A minibinder against a Paenibacillus DinB family protein

The starting design was a 90-residue helical minibinder set against a DinB family protein from Paenibacillus.

Target: MKKTIISQMLSSLNMLQDAIHNCPNELWDHQEHENKYWHIVYHALFFTHLYLGPNANEFPKWKKARNEYQFMGPVPWPPHHTPKIDEKYSKEDLNEYLELIRQEVPIRINQDDLDANSGFDWLPFSRMELHLHSIRHIQHHTGQLIERLRNFGIKRNRWIIN

Starting design: MEKITEKIRRESIEWLEKKVAEAEKAAKSPEAKQALQKYLNSDAYKESKEKLENGEITPEELFELGKQVFQGTAKYGSPETKREMLEYIQ

Structure prediction before any mutation:
């Protein structure tokens, strides 16, 4: 199971990486949607990174992480505004973050106890299901990004087996 | 400096009362009940709540108050607030 989880998580990260590289500069920070392209990329990377860790309290944040940038919508508490997300991350920054996460995947998964609790209060299942949830989350947001590329006239899509 | 509207003030008071009630209902263990009452009696909570009621709270202060109450309510096991948290982080 660990080898299978690693294979699928790395394949998912590779597809996300293609979405970073294929994005035109004018689309990267374009404000046509509620969430900018780069913001969705950061969100997906942040939670992939978080779920490789043991829990939210012991999570070693990326050195360039910015407070609350991981959230993509209005807060469920008053005044229900979206956190201020001002300064974009560059493609180079987010590729750097992706490469850090890529290196952590085999290390963290091989050390993991897949039968242990996830370590996250909002995810009441095993570490094995946590990693399947994380793979699904990466692909969900990568699909959003690929659709934006297609709508911008970029139809180059690669399915990465591994 | 941006100020909250009267509509936001009234809705936020209503929201706050609802969430505190959810947290009180969800906090079953003596330890959870004690922790919740310690927070509700804290100077920080009381000062923020008073500023909200008087319309003196800034948007930034309201955000932090709401965040603290929401996270505490989820921590104590409110099913509604846990669902809201999941929807938010997706």
């Amino acid at each position: 199971m660990k080898k299978t989880i690693i294979s699928q998580m790395l394949s998912s990260l590779n597809m996300l990486q293609d979405a970073i590289h294929n994005c035109p500069n004018e689309l990267w920070d374009h404000q046509e949607h509620e969430n900018k392209y780069w913001h969705i990329v950061y969100h997906a990377l942040f939670f992939t990174h978080l779920y490789l860790g043991p829990n939210a309290n012991e999570f070693p944040k990326w050195k360039k992480a910015r407070n609350e940038y991981q959230f993509m919508g209005p807060v469920p508490w008053p005044p229900h505004h979206t956190p201020k997300i001002d300064e974009k991350y560059s493609k180079e920054d987010l590729n750097e973050y992706l490469e850090l996460i890529r290196q952590e995947v085999p290390i963290r998964i091989n050390q993991d106890d897949l039968d242990a609790n996830s370590g996250f209060d909002w995810l009441p299942f095993s570490r094995m299901e946590l990693h399947l949830h994380s793979i699904r989350h990466i692909q969900h947001h990568t699909g959003q990004l690929i659709e934006r590329l297609r709508n911008f006239g970029i139809k180059r899509n690669r399915w990465i087996i591994n | 400096m941006e100020k909250i509207t009267e509509k936001i003030r009234r809705e936020s008071i209503e929201w706050l009362e609802k969430k505190v009630a959810e947290a009180e209902k969800a906090a079953k263990s003596p330890e959870a009940k004690q922790a919740l009452q310690k927070y509700l009696n804290s100077d920080a909570y009381k000062e923020s709540k008073e500023k909200l009621e008087n319309g003196e709270i800034t948007p930034e202060e309201l955000f932090e108050l709401g965040k603290q109450v929401f996270q505490g309510t989820a921590k104590y096991g409110s099913p509604e607030t846990k669902r809201e948290m999941l929807e938010y982080i997706q």

Binder helices 1 and 4 gathered around the target's proline-rich loop, with S12, W15, L62, F63, K67 and F70 covering it from V75 to H81. On helix 5, binder Y88 met the same loop, while M85, L86 and I89 lay against target W122. The backbone of the binder's terminal Q90 hydrogen-bonded to target H43 and H141.

Nothing here was measured: all structures and effects came from a prediction model. Each mutant was made from, and compared with, the best design so far, called the template.

1. K67N and L86A shortened side chains that had rested on target W77 and W122, respectively. Computed binding went down sharply. The model could not place the mutant reliably, perhaps because both tryptophans lost cover at once.

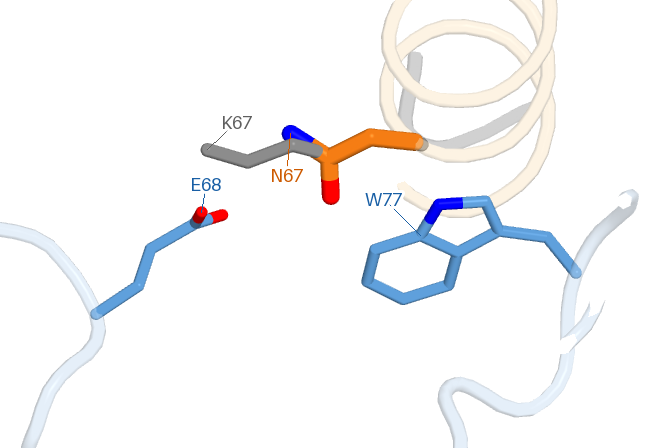
K67N overlaid on the template's pose near target E68 and W77, with the old side chain gray, the new one orange and target residues blue. Throughout, dashed lines are the polar contacts of just the one model drawn; the text counts only contacts that most of the models share.

2. L62T altered a helix 4 leucine lying on target P78, and L86W enlarged the leucine against target W122. The mutant was less likely to bind, by the model. Its pose was uncertain; threonine may have covered the proline poorly, or tryptophan may have been too bulky.

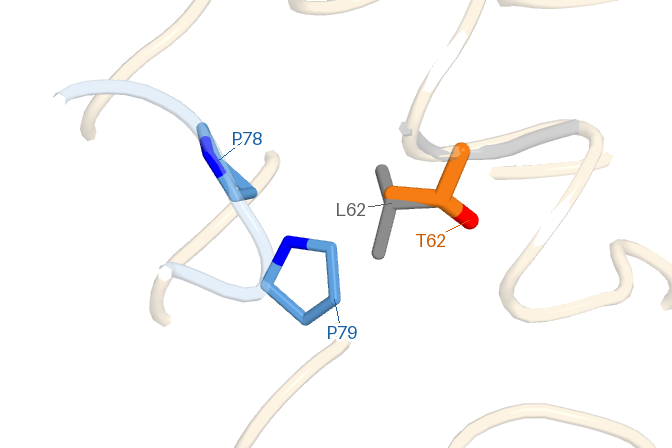
L62T overlaid on the template's pose, beside target P78 and P79.

3. P59Y in helix 4 and K82I in helix 5 replaced residues with no consistent target contact. The predicted effect was positive, and this mutant became the template. Y59 lay on target P79 and I82 on target W122; the Q90 backbone gained a hydrogen bond to target H137, while Y88 left target W77. Either new nonpolar contact could have helped.

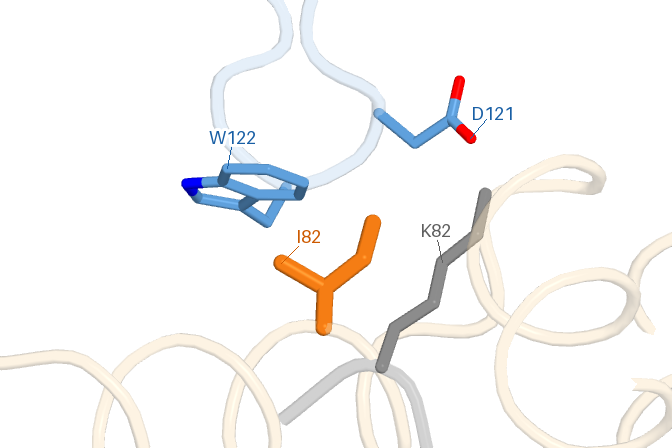
K82I with target D121 and W122.

4. L62F put an aromatic ring in place of the leucine against target P78 and P79. By the model, binding became much less likely. No dependable pose emerged, suggesting that the space beside these prolines suited leucine but not a larger, rigid ring.

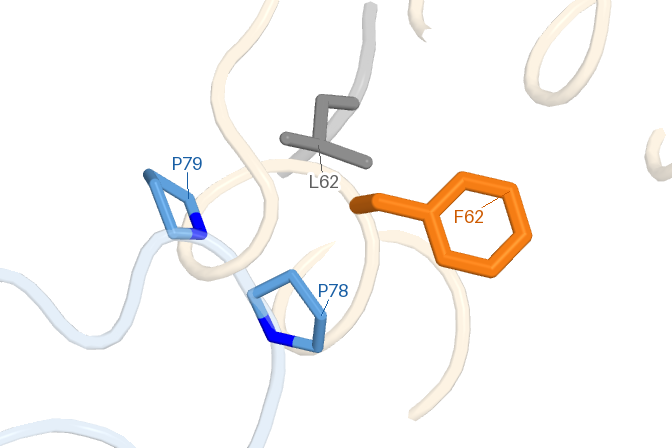
L62F overlaid on the template's pose, beside target P78 and P79.

5. Y59R, E84V and Y88M came together. Y59 had touched target P79, E84 had grazed P76, and Y88 had spanned F71 and P74 to P76. The predicted effect was strongly negative. Without a trustworthy pose, the loss could not be traced to any one replacement.

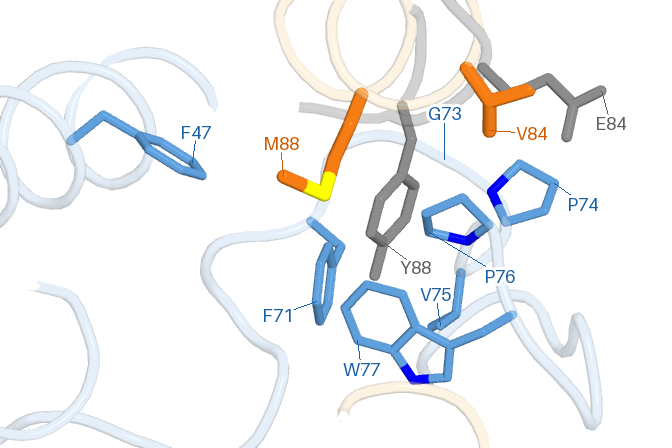
Y88M and E84V with target F47, F71 and G73 to W77.

6. F63V, L86P and I89R altered both ends of the interface. F63 had contacted target V75, W77, P79 and H81; L86 had brushed W122 and L123; I89 had sat against F47 and W122. Computed binding fell steeply, leaving no settled pose. Proline could have disrupted helix 5, and arginine brought charge into an aromatic patch, but neither was tested alone.

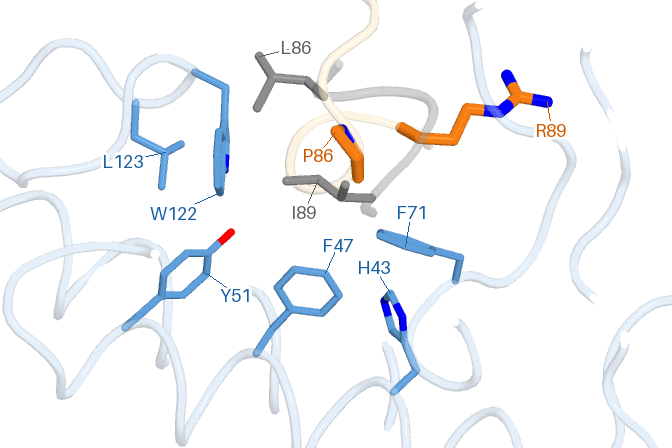
I89R and L86P overlaid on the template's pose, near target H43, F47, W122 and L123.

7. F63V recurred at the target loop, now with I82W and M85Y, which replaced side chains on target W122. This mutant was far less likely to bind, by the model. V63 kept target P79 and H81 but lost V75 and the backbone hydrogen bond to W77. Both new rings reached W122, and W82 also met D121, but binder K75 left D121 and Q90 lost its bond to target H137. The rings may have crowded this patch, though valine could share the blame.

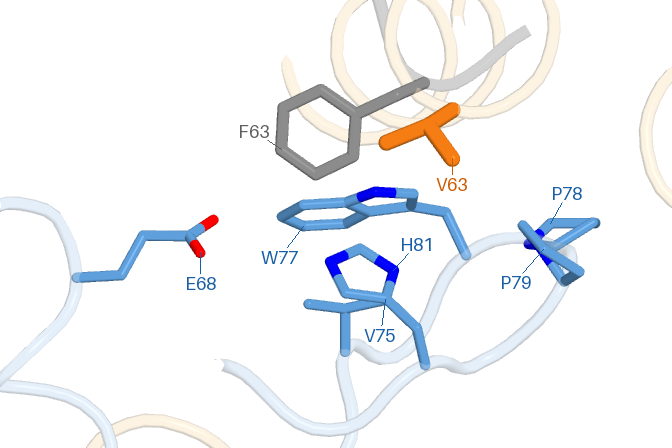
F63V with target E68, V75, W77, P79 and H81.

8. W15M removed the helix 1 indole that lay against target W77 and P78. The predicted effect was large and negative. The model found no convincing placement, so a flexible methionine apparently could not substitute for a broad, flat ring here.

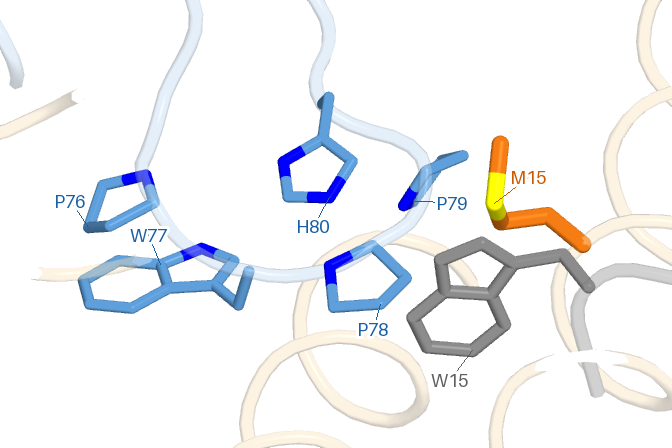
W15M with the target loop from P76 to H80.

9. F63M, G66S and K75R all lay in helix 4. F63 had spanned the target loop, G66 had skimmed W77 and P78, and K75 had touched D121. Computed binding was essentially unchanged, and the template stayed. M63 lost target V75 and W77, S66 hydrogen-bonded to the P78 backbone, and R75 remained on D121. Y88 regained target W77 while Q90 lost H137, so gains and losses may have cancelled.

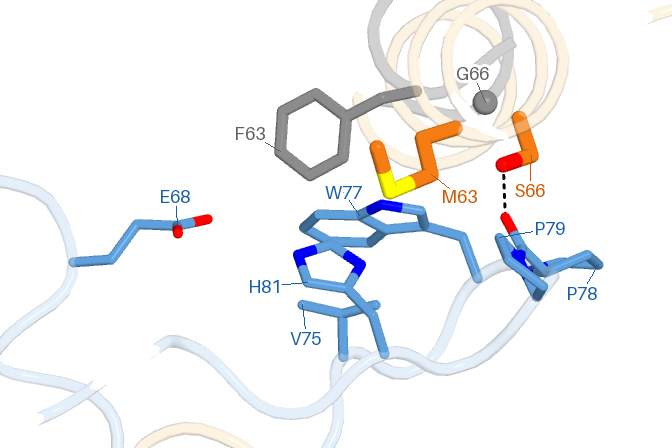
F63M and G66S with target V75, W77, P78, P79 and H81.

10. I8V trimmed a helix 1 residue just within reach of target P79, and F70T removed a ring from target P76 and W77. Binding became far less likely, by the model, and the pose was unreliable. F70T seemed the likelier cause, given its closer contact, but it was not isolated.

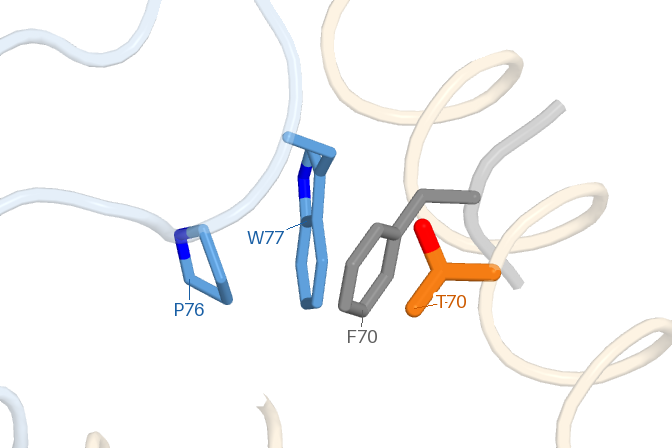
F70T with target P76 and W77.

11. F63N alone put a small amide where phenylalanine had touched target V75, W77, P79 and H81. Computed binding went up, and the replacement was carried forward. N63 kept H81 and the backbone hydrogen bond to W77, and added a side-chain bond to W77. That polar pairing probably outweighed the lost packing and the loss of Q90's bond to target H137.

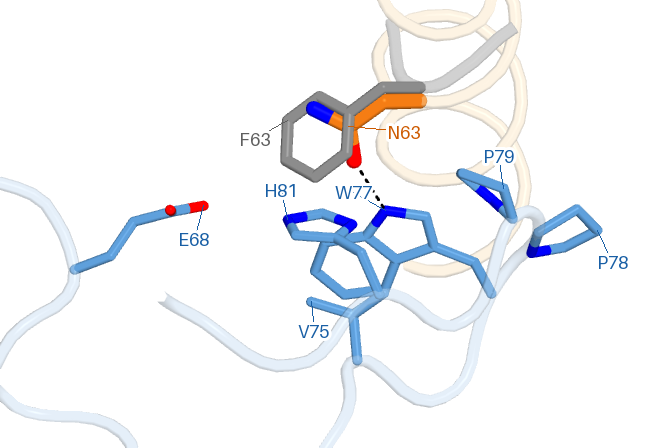
F63N with target E68, V75, W77, P79 and H81.

12. K67E reversed the charge of a side chain lying on target W77. The predicted effect was negative. E67 still touched W77, so the contacts did not explain it. Lysine may have been better suited to the electron-rich indole face, or to the nearby acidic target E68.

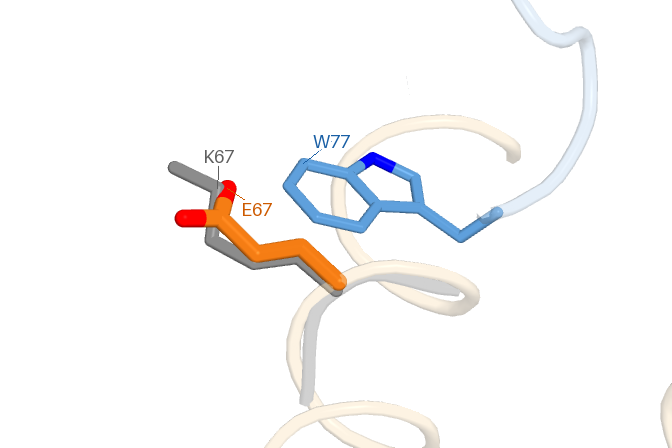
K67E with target W77.

13. Y88D and I89V changed neighbours in helix 5. Y88 had by now covered target F71 and P74 to W77, and I89 had touched F47, F71 and W122. Computed binding dropped a long way. D88 retained only F71 and P76, while V89 packed only against F47. A carboxylate on nonpolar surface, or lost contact with W122, could have been responsible.

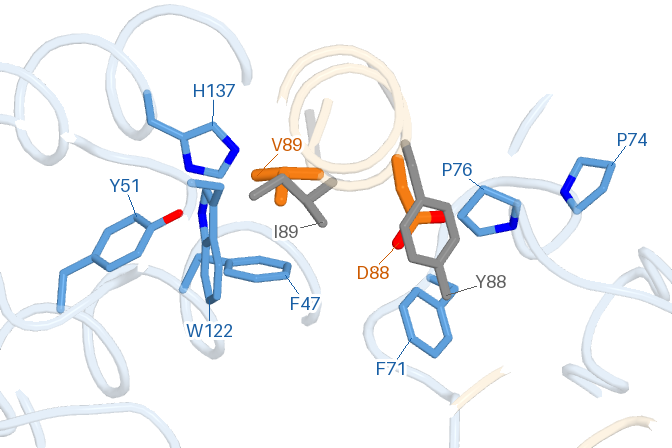
Y88D and I89V with target F47, F71, P74, P76 and W122.

14. N63Q lengthened the amide that hydrogen-bonded to target W77 and touched H81. By the model, this mutant was less likely to bind. Q63 lay on P79 and H81 without hydrogen-bonding to W77, and binder I8 settled against target P79. The extra methylene probably put the amide out of register.

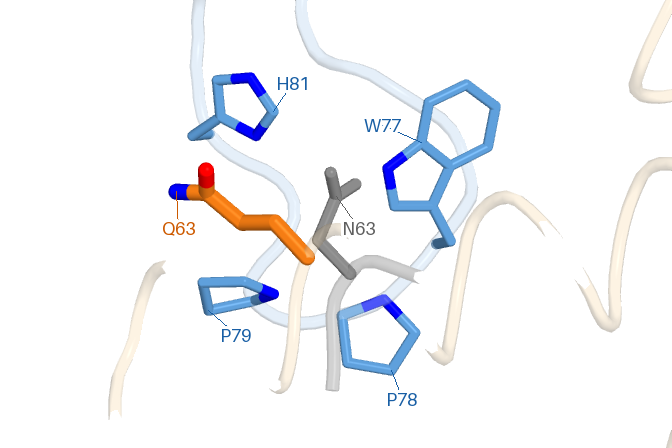
N63Q with target W77, P78, P79 and H81.

15. N54K changed a helix 3 residue with no regular target contact, and I89T replaced the isoleucine on target F47, F71 and W122. The mutant was more likely to bind, by the model, and became the template. T89 gave up F71 and a backbone bond to target H43, but kept F47 and W122 and hydrogen-bonded to the latter. L86 also closed onto W122. Since K54 stayed clear of the target, the threonine hydroxyl was the likelier source of the gain.

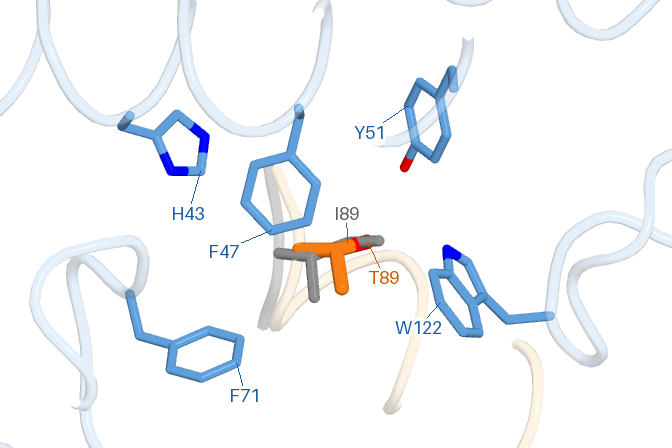
I89T with target H43, F47, F71 and W122.

16. Q68D, L86Q and Y88A were combined. Binder Q68 had made no lasting target contact, L86 had lain on W122, and Y88 had covered F71 and P74 to W77. Computed binding rose, and all three were kept. Q86 stayed on W122 and hydrogen-bonded to its backbone, A88 touched only P76, and D68 remained off the interface. N63 gained a hydrogen bond to target E68, and the T89 backbone one to target H137. The tyrosine was dispensable in this setting, perhaps because its removal let these polar groups settle.

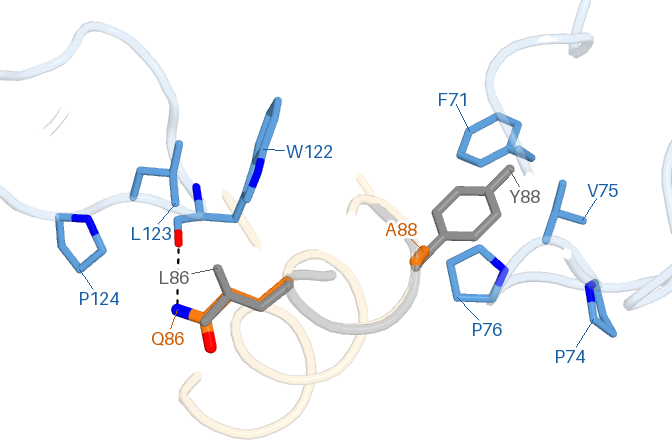
Y88A and L86Q with target F71, P74 to P76 and W122.

17. K67M removed the charge beside target W77, and I82V shortened the side chain on target W122. The predicted effect was heavily negative. Both contacts persisted, leaving the cause unclear, although the result agreed with K67E in suggesting that the positive charge mattered.

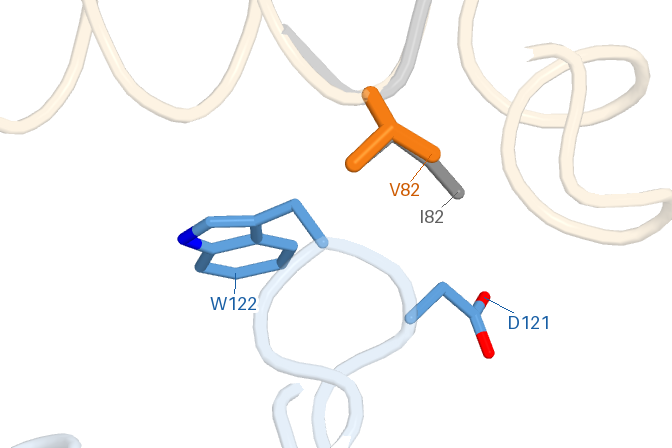
I82V with target D121 and W122.

The best design was mutant 16, carrying N54K, P59Y, F63N, Q68D, K82I, L86Q, Y88A and I89T. By the model, it was much more likely to bind than the starting design, and its interface was confidently predicted.

Final design: MEKITEKIRRESIEWLEKKVAEAEKAAKSPEAKQALQKYLNSDAYKESKEKLEKGEITYEELNELGKDVFQGTAKYGSPETIREMQEATQ

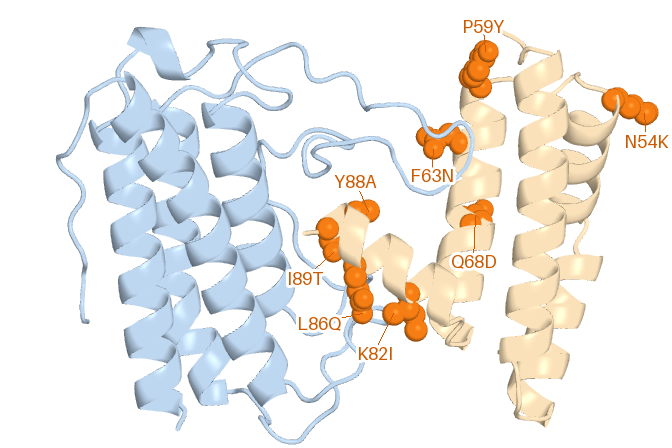
The whole final complex, with the target pale blue, the binder pale orange and side chains differing from the start as orange spheres.

Against the target's P76 to P79 loop, the predictions favored well-fitted nonpolar cover: tryptophan at binder position 15 and leucine at 62, with Y59 and F70 supported less directly. Beside target W77, they preferred lysine at 67 and a short hydrogen-bonding asparagine at 63. Around target W122, they favored I82 and M85 for packing and Q86 and T89 for hydrogen bonds, though these were judged only in combinations. Alanine sufficed at 88, and the binder's C-terminal backbone met target H43, H137 and H141.

The predictions argued against losing the ring at 15, phenylalanine at 62, a longer amide at 63 and an acid at 67. Less certainly, they also disfavored extra aromatic bulk around target W122, proline within helix 5 and charged side chains at 88 or 89.